Q: The target is the restriction endonuclease type IV Mrr domain-containing protein from Acidianus.

Target sequence: MKINDLTRIIEDLGFHIERIENIERGIRIFIKENFYIDIIEENNEWILYYVRKVECKNLHLIREKIKKRNQEILNRGYITGIYFLSNSCNIVVVKKLKNGKDEKLWDEYFNMIKIADLVT

Starting minibinder: QSADEYGSSEDVLLVLKSLYDLMYEVSEEEIDELEKKLIGMTIREQVEYLKKNYPKTVEKVLKQ

Predicted structure:
Amino acid sequence: MKINDLTRIIEDLGFHIERIENIERGIRIFIKENFYIDIIEENNEWILYYVRKVECKNLHLIREKIKKRNQEILNRGYITGIYFLSNSCNIVVVKKLKNGKDEKLWDEYFNMIKIADLVT
Amino acid sequence: QSADEYGSSEDVLLVLKSLYDLMYEVSEEEIDELEKKLIGMTIREQVEYLKKNYPKTVEKVLKQ
């Protein structure tokens, strides 16, 4: 998969990419101040993270929404949860993809954002 | 610096699955305290904290 193709698709979907950073095994794409996407290569798989910053005062409510929805989300092939990074409270949606078609990445971004909305 | 923050995908998944299980295993007060401790840690530090303090939960996660 080419990074330029991915960034074009994200922009075609109406998102503004603020910056792209290299990370140890992949890239991080900051779309807005309060969320980003990681794409990591590991063991011939792509691992997609969608990370959205949330207010820490809301974690109790977010835990309740996760309890209500998480089995459904797992059955759809996603993992979601509360995620702590850099003194920030976040929710994260994770999906593993086998080496695959760029077409599947478009669907995954929409699905991951919708899932994050269900638990926030 | 950045490399240590992200750990492996297995580390991230271990933390997420462990926190999910703990939501059913311990009180809301204990989860609130746990979250306060984790918020300043790297993912690797969070894994080590959970292995030390909630070893049965982590063991269950590793066995699935």

A: All structures and outcomes here are computed rather than measured, so every statement about binding is a prediction.

Q: The first step is Tyr6Asn, in the binder's first helix. The tyrosine lies against the target's Ile23 and Arg28 and hydrogen-bonds to that arginine. What happens?

A: The mutation is predicted to be tolerated, with no gain, so the starting sequence remains the working design. Asn6 gives up the ring's packing but keeps the bond to Arg28, which suggests that a small polar side chain can suffice here.

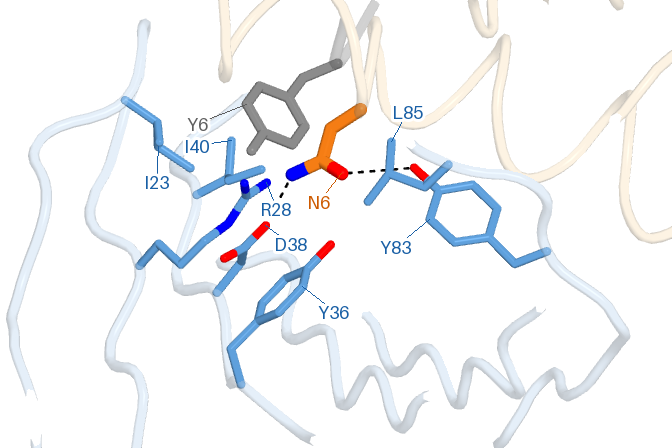
Tyr6Asn, with the old side chain in gray, the new one in orange and target residues, including Ile23 and Arg28, in blue. Throughout, dashed lines are the polar contacts of just the one model drawn; a bond that most other predictions lack is treated as absent in the text.

Q: In the fourth helix, binder Ile43 rests on the target's Tyr83. How does Ile43Ala fare?

A: It ranks worse and is dropped. Alanine still touches Tyr83, but elsewhere the hydrogen bond from binder Tyr6 to target Arg28 disappears as the contacts rearrange. A lone methyl group may support this part of the interface less well.

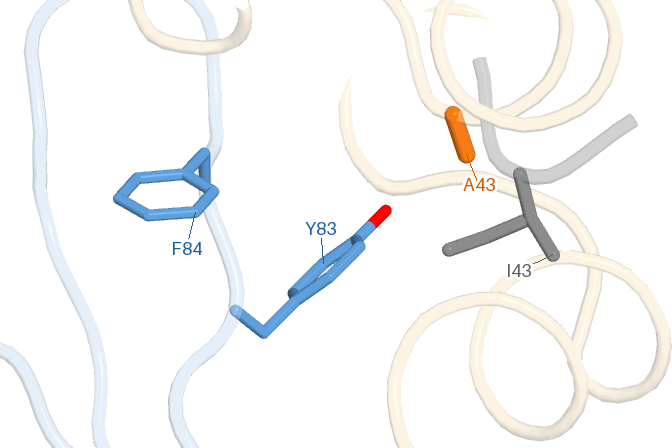
Ile43Ala beside the target's Tyr83 and Phe84.

Q: What about Glu35Trp with Ile39Phe? Binder Glu35, in the third helix, forms a salt bridge with target Arg63 and touches Phe84. Ile39, in the following loop, meets the target's Phe84, Asn87, Ser88 and Cys89.

A: This variant is predicted to bind more weakly, and neither mutation is kept. Trp35 reaches the target's Leu59 and Ile82, and Phe39 reaches Cys56, but the salt bridge goes, as does a backbone hydrogen bond to Asn87. The added bulk probably fails to repay those polar losses, though the two effects are not separated.

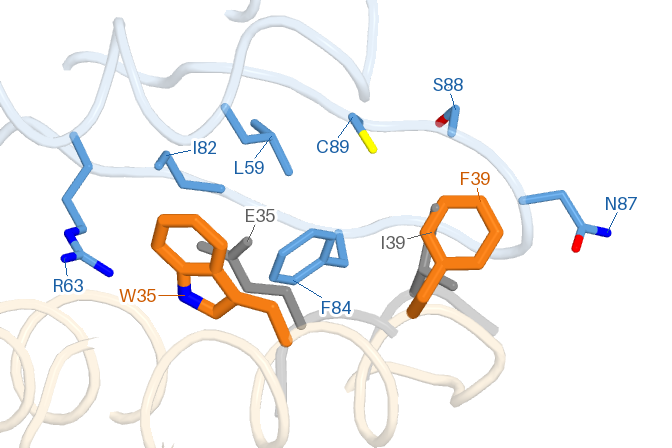
Glu35Trp and Ile39Phe among target residues including Leu59, Arg63, Phe84 and Asn87.

Q: Suppose binder Ile43, against target Tyr83, becomes long and charged. What does Ile43Arg do?

A: The ranking hardly moves, so isoleucine stays. Arg43 lies along Tyr83 and hydrogen-bonds to it and to the backbone of target Phe84. Those gains may be offset by the cost of holding a flexible side chain still, or by binder Tyr6 losing its bond to target Arg28.

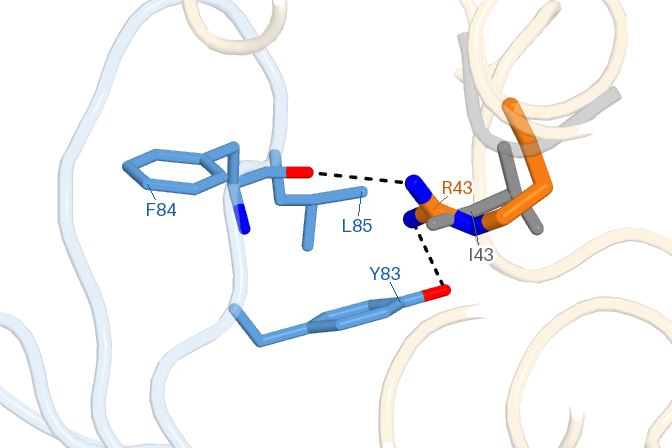
Ile43Arg with the target's Tyr83, Phe84 and Leu85.

Q: The next step pairs Ile31Gln and Leu38Tyr in the binder's third helix, where Ile31 contacts target Arg63 and Leu38 contacts target Phe84. What is the result?

A: Together they are predicted to be damaging, and both are discarded. The binder cannot be placed reliably on the target, so there are no trustworthy new contacts to explain the result or single out either mutation.

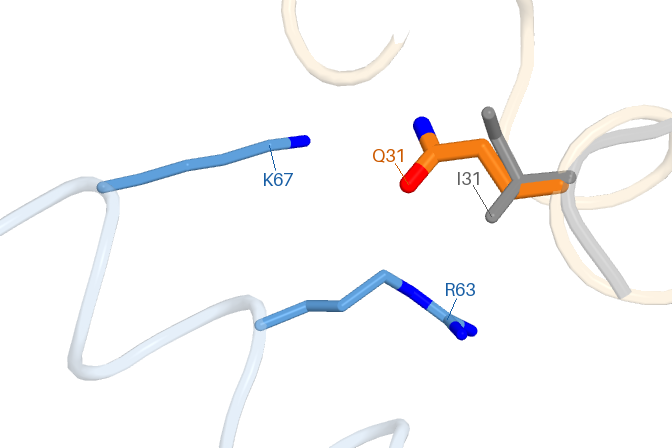
Ile31Gln near the target's Arg63 and Lys67.

Q: Tyr24, in the binder's second helix, leans on target Lys67 and hydrogen-bonds to its backbone. What comes of Tyr24Phe?

A: The variant is predicted to bind more tightly and becomes the working design. Phe24 still leans on Lys67, without the hydrogen bond. The useful part is probably the ring against the lysine's hydrocarbon stretch, while the hydroxyl may cost more to pull out of water than it returns.

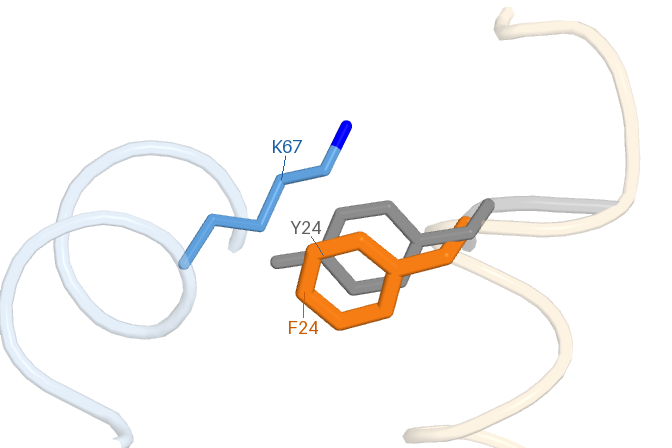
Tyr24Phe next to the target's Lys67.

Q: And Ile43Thr, at the binder position that rests on target Tyr83?

A: It ranks better and joins Phe24 in the working design. Thr43 replaces the packing with a hydrogen bond to Tyr83, and elsewhere binder Tyr6 gains one to target Asp38. Arginine also bonds to Tyr83 without benefit, and alanine ranks worse, so the likely advantage is a polar group on a compact side chain.

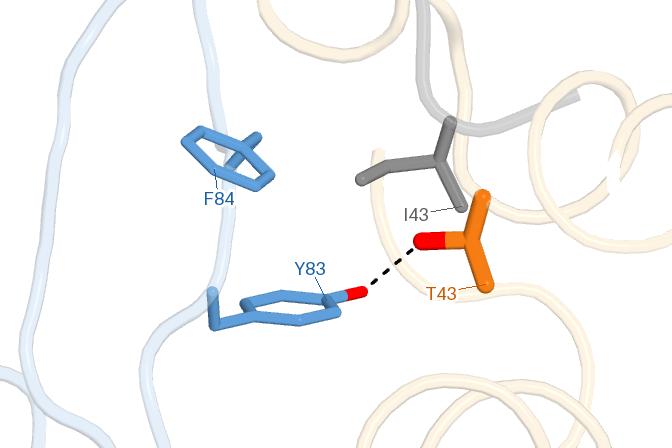
Ile43Thr alongside the target's Tyr83 and Phe84.

Q: Also in the fourth helix, binder Gln46 hydrogen-bonds to the backbone of target Phe84. How does Gln46Trp compare?

A: It comes out about level and is not adopted. Trp46 loses the hydrogen bond but settles against the target's Tyr83 and Phe84, so aromatic packing seems to make a roughly even trade.

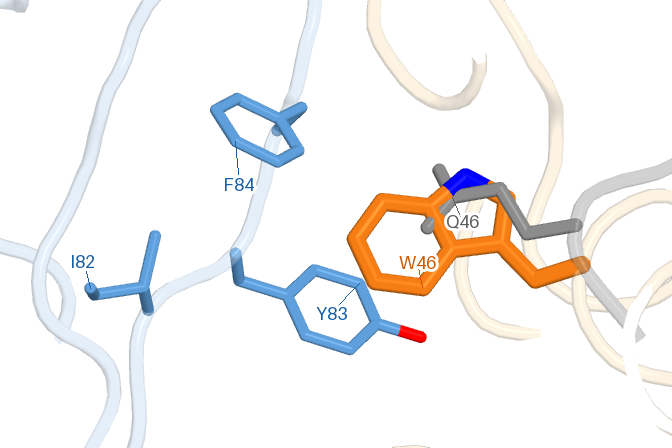
Gln46Trp with the target's Ile82, Tyr83 and Phe84.

Q: Binder Phe24 sits on target Lys67. With Thr43 now present, what does Phe24Tyr do?

A: Predicted binding is weaker, so phenylalanine stays. Tyr24 touches Lys67, this time with no bond to its backbone. In both backgrounds phenylalanine ranks above tyrosine, which supports the idea that the hydroxyl is a liability here.

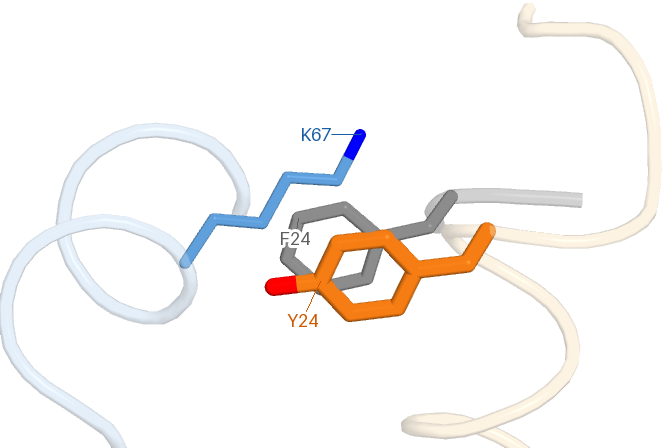
Phe24Tyr beside the target's Lys67.

Q: Gly7, in the loop after the binder's first helix, makes a backbone hydrogen bond to target Arg25. What about Gly7Glu?

A: The mutation is predicted to be tolerated but brings no advance, and glycine remains. Glu7 bonds to target Tyr83 instead of Arg25, plausibly exchanging one polar contact for another of similar worth.

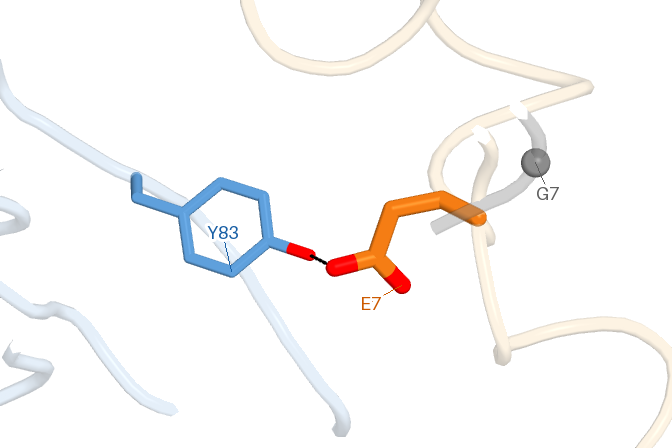
Gly7Glu and the target's Tyr83.

Q: In the second helix, binder Leu16 nestles among the target's Ile79, Gly81, Tyr83 and Val92. How does Leu16Ile turn out?

A: It ranks about the same, and the working design keeps leucine. Of those partners, Ile16 retains only Val92. The contacts do not explain why that loss costs so little.

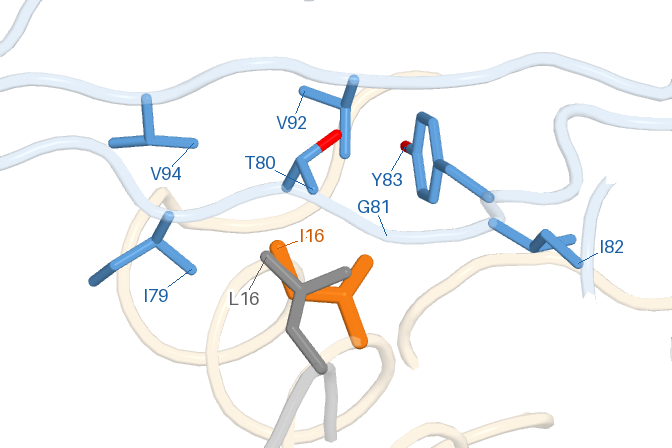
Leu16Ile among target residues including Ile79, Gly81, Tyr83 and Val92.

Q: Leu38Ala shortens a binder side chain that touches target Phe84. What follows?

A: Predicted binding is essentially unchanged, and the mutation is not carried forward. Ala38 still reaches Phe84, so the full length of leucine appears unnecessary for this contact.

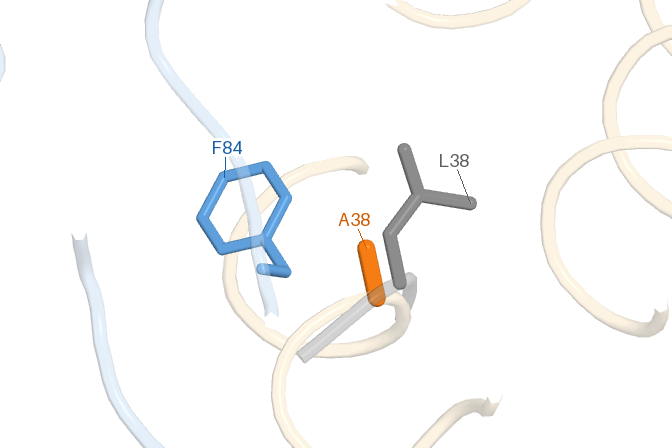
Leu38Ala next to the target's Phe84.

Q: What does Ile39Phe do by itself? In the working design, Ile39 touches the target's Phe84, Asn87 and Cys89.

A: Alone it is predicted to be tolerated, without improvement, so isoleucine stays. Phe39 holds the same partners and adds target Ser88. This casts suspicion on Glu35Trp in the earlier pair, although the background differs and that mutation is not seen alone.

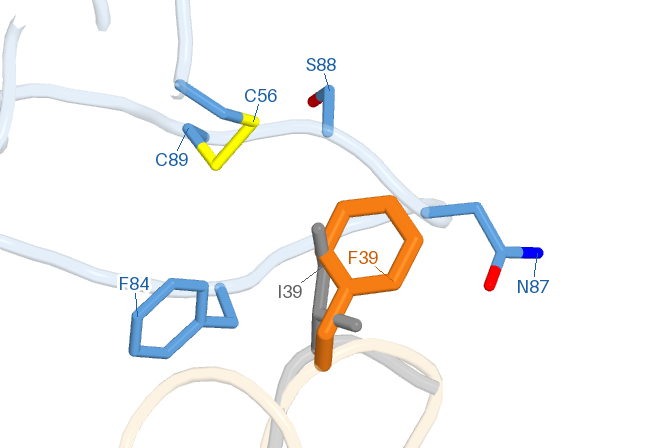
Ile39Phe with the target's Cys56, Phe84, Asn87, Ser88 and Cys89.

Q: Next come Ser9Pro and Ile31Met together. Binder Ser9, early in the second helix, hydrogen-bonds to the target's Glu42 and Lys96 and touches Ile47, while binder Ile31 lies against target Arg63. How does the pair rank?

A: It ranks far better, and both mutations enter the working design. Pro9 keeps the Ile47 contact without serine's hydrogen bonds, and Met31 stays on Arg63. Binder Tyr6 now meets the target's Phe30 and Tyr36, and the backbone of binder Gly7 bonds to target Arg28. Proline may stiffen the start of the helix and reposition the preceding segment, or flexible methionine may fit the arginine better. Neither mutation can be credited alone.

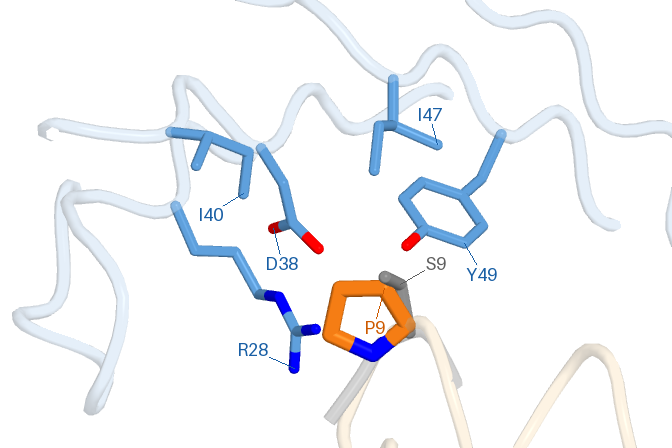
Ser9Pro, with the old binder laid onto the new pose, near target residues including Arg28, Ile40, Ile47 and Tyr49.

Q: Binder Gln46 now both touches target Phe84 and bonds to its backbone. What is the effect of Gln46Phe?

A: The variant is predicted to bind far more weakly and is set aside. Phe46 finds no consistent partner, and the binder shifts on the target. Tryptophan is tolerated here in an earlier background, where it supplies packing in place of the bond, so the likely trouble is losing the bond with nothing in exchange.

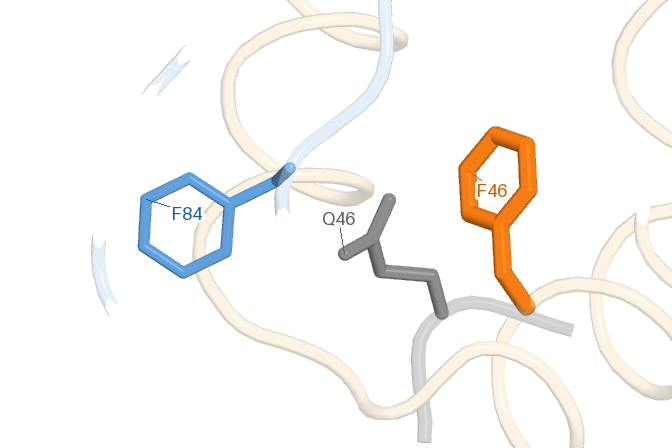
Gln46Phe beside the target's Phe84.

Q: In the second helix, binder Glu10 lies against target Arg25 and forms a salt bridge with it. What happens with Glu10Met?

A: This is predicted to be severely damaging, so glutamate stays. Met10 only grazes the target's Ile40, Ile47 and Tyr49, and binder Leu13 loses contact with target Ile79. An uncharged side chain cannot replace the salt bridge, which probably helps hold this end of the helix in place.

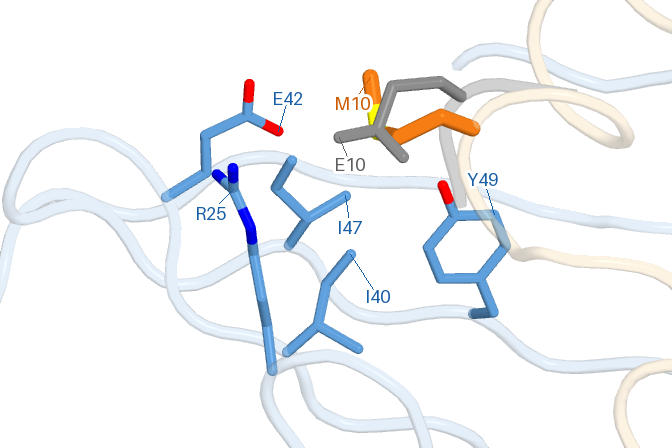
Glu10Met with the target's Arg25, Ile40, Glu42, Ile47 and Tyr49.

Q: And Asp32Trp with Gly40Asp? Binder Asp32, in the third helix, forms a salt bridge with target Arg63, and binder Gly40, in a loop, shares a backbone hydrogen bond with target Ser86.

A: The pair ranks far worse and is not kept. Trp32 has no stable contact with the target, and Asp40 merely brushes target Asn87. Losing the charge pair could be responsible, as could losing a loop shape that glycine allows, but this step cannot distinguish them.

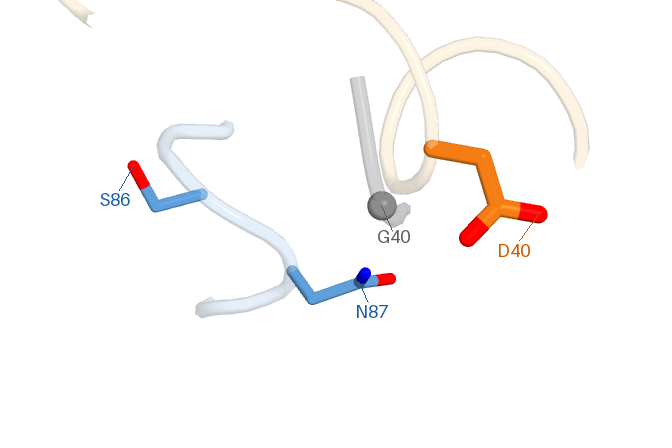
Gly40Asp near the target's Ser86 and Asn87.

Q: Which design is best overall?

A: The one carrying Ser9Pro, Tyr24Phe, Ile31Met and Ile43Thr. It ranks far better than the start, and its interface is predicted with confidence.

Final sequence: QSADEYGSPEDVLLVLKSLYDLMFEVSEEEMDELEKKLIGMTTREQVEYLKKNYPKTVEKVLKQ

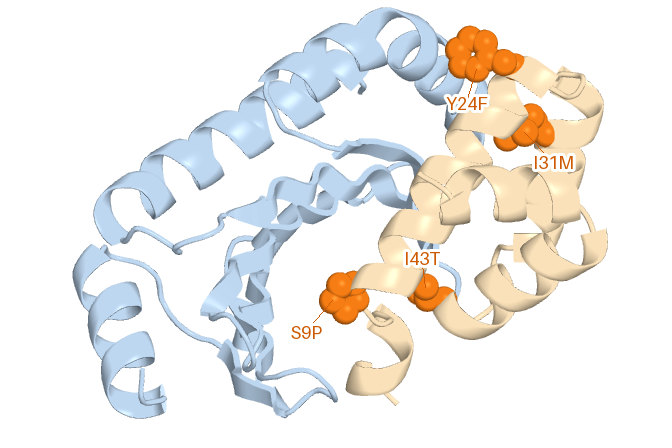
The whole final complex, with the target in pale blue, the binder in pale orange and the side chains that differ from the start as orange spheres.

Q: What does this target want from a binder?

A: The predictions favor a largely hydrophobic face on the binder's second helix. Val12, Leu13 and Leu16 cover the target's strands around Ile79, Tyr83, Val92 and Val94, while binder Tyr20, Met23 and Phe24 meet the target helix around Ile66 and Lys67. Binder positions 38 and 39 add nonpolar contact with target Phe84 and allow some variation in size.

Around that face, they favor acidic side chains opposite the target's arginines: binder Glu10 for Arg25, and binder Glu28, Asp32 and Glu35 for Arg63. The evidence is most direct for Glu10. They also prefer a ring without a hydroxyl at binder position 24, compact polar threonine at 43, glutamine at 46 to bond with the target's backbone, and Pro9 and Met31 as a pair.

The predictions argue against alanine at 43, phenylalanine at 46 and methionine at 10, and against the pairs Glu35Trp with Ile39Phe, Ile31Gln with Leu38Tyr, and Asp32Trp with Gly40Asp. Every step that swaps a salt-bridging acid for a hydrophobic residue ranks worse, so they favor leaving those charges in place.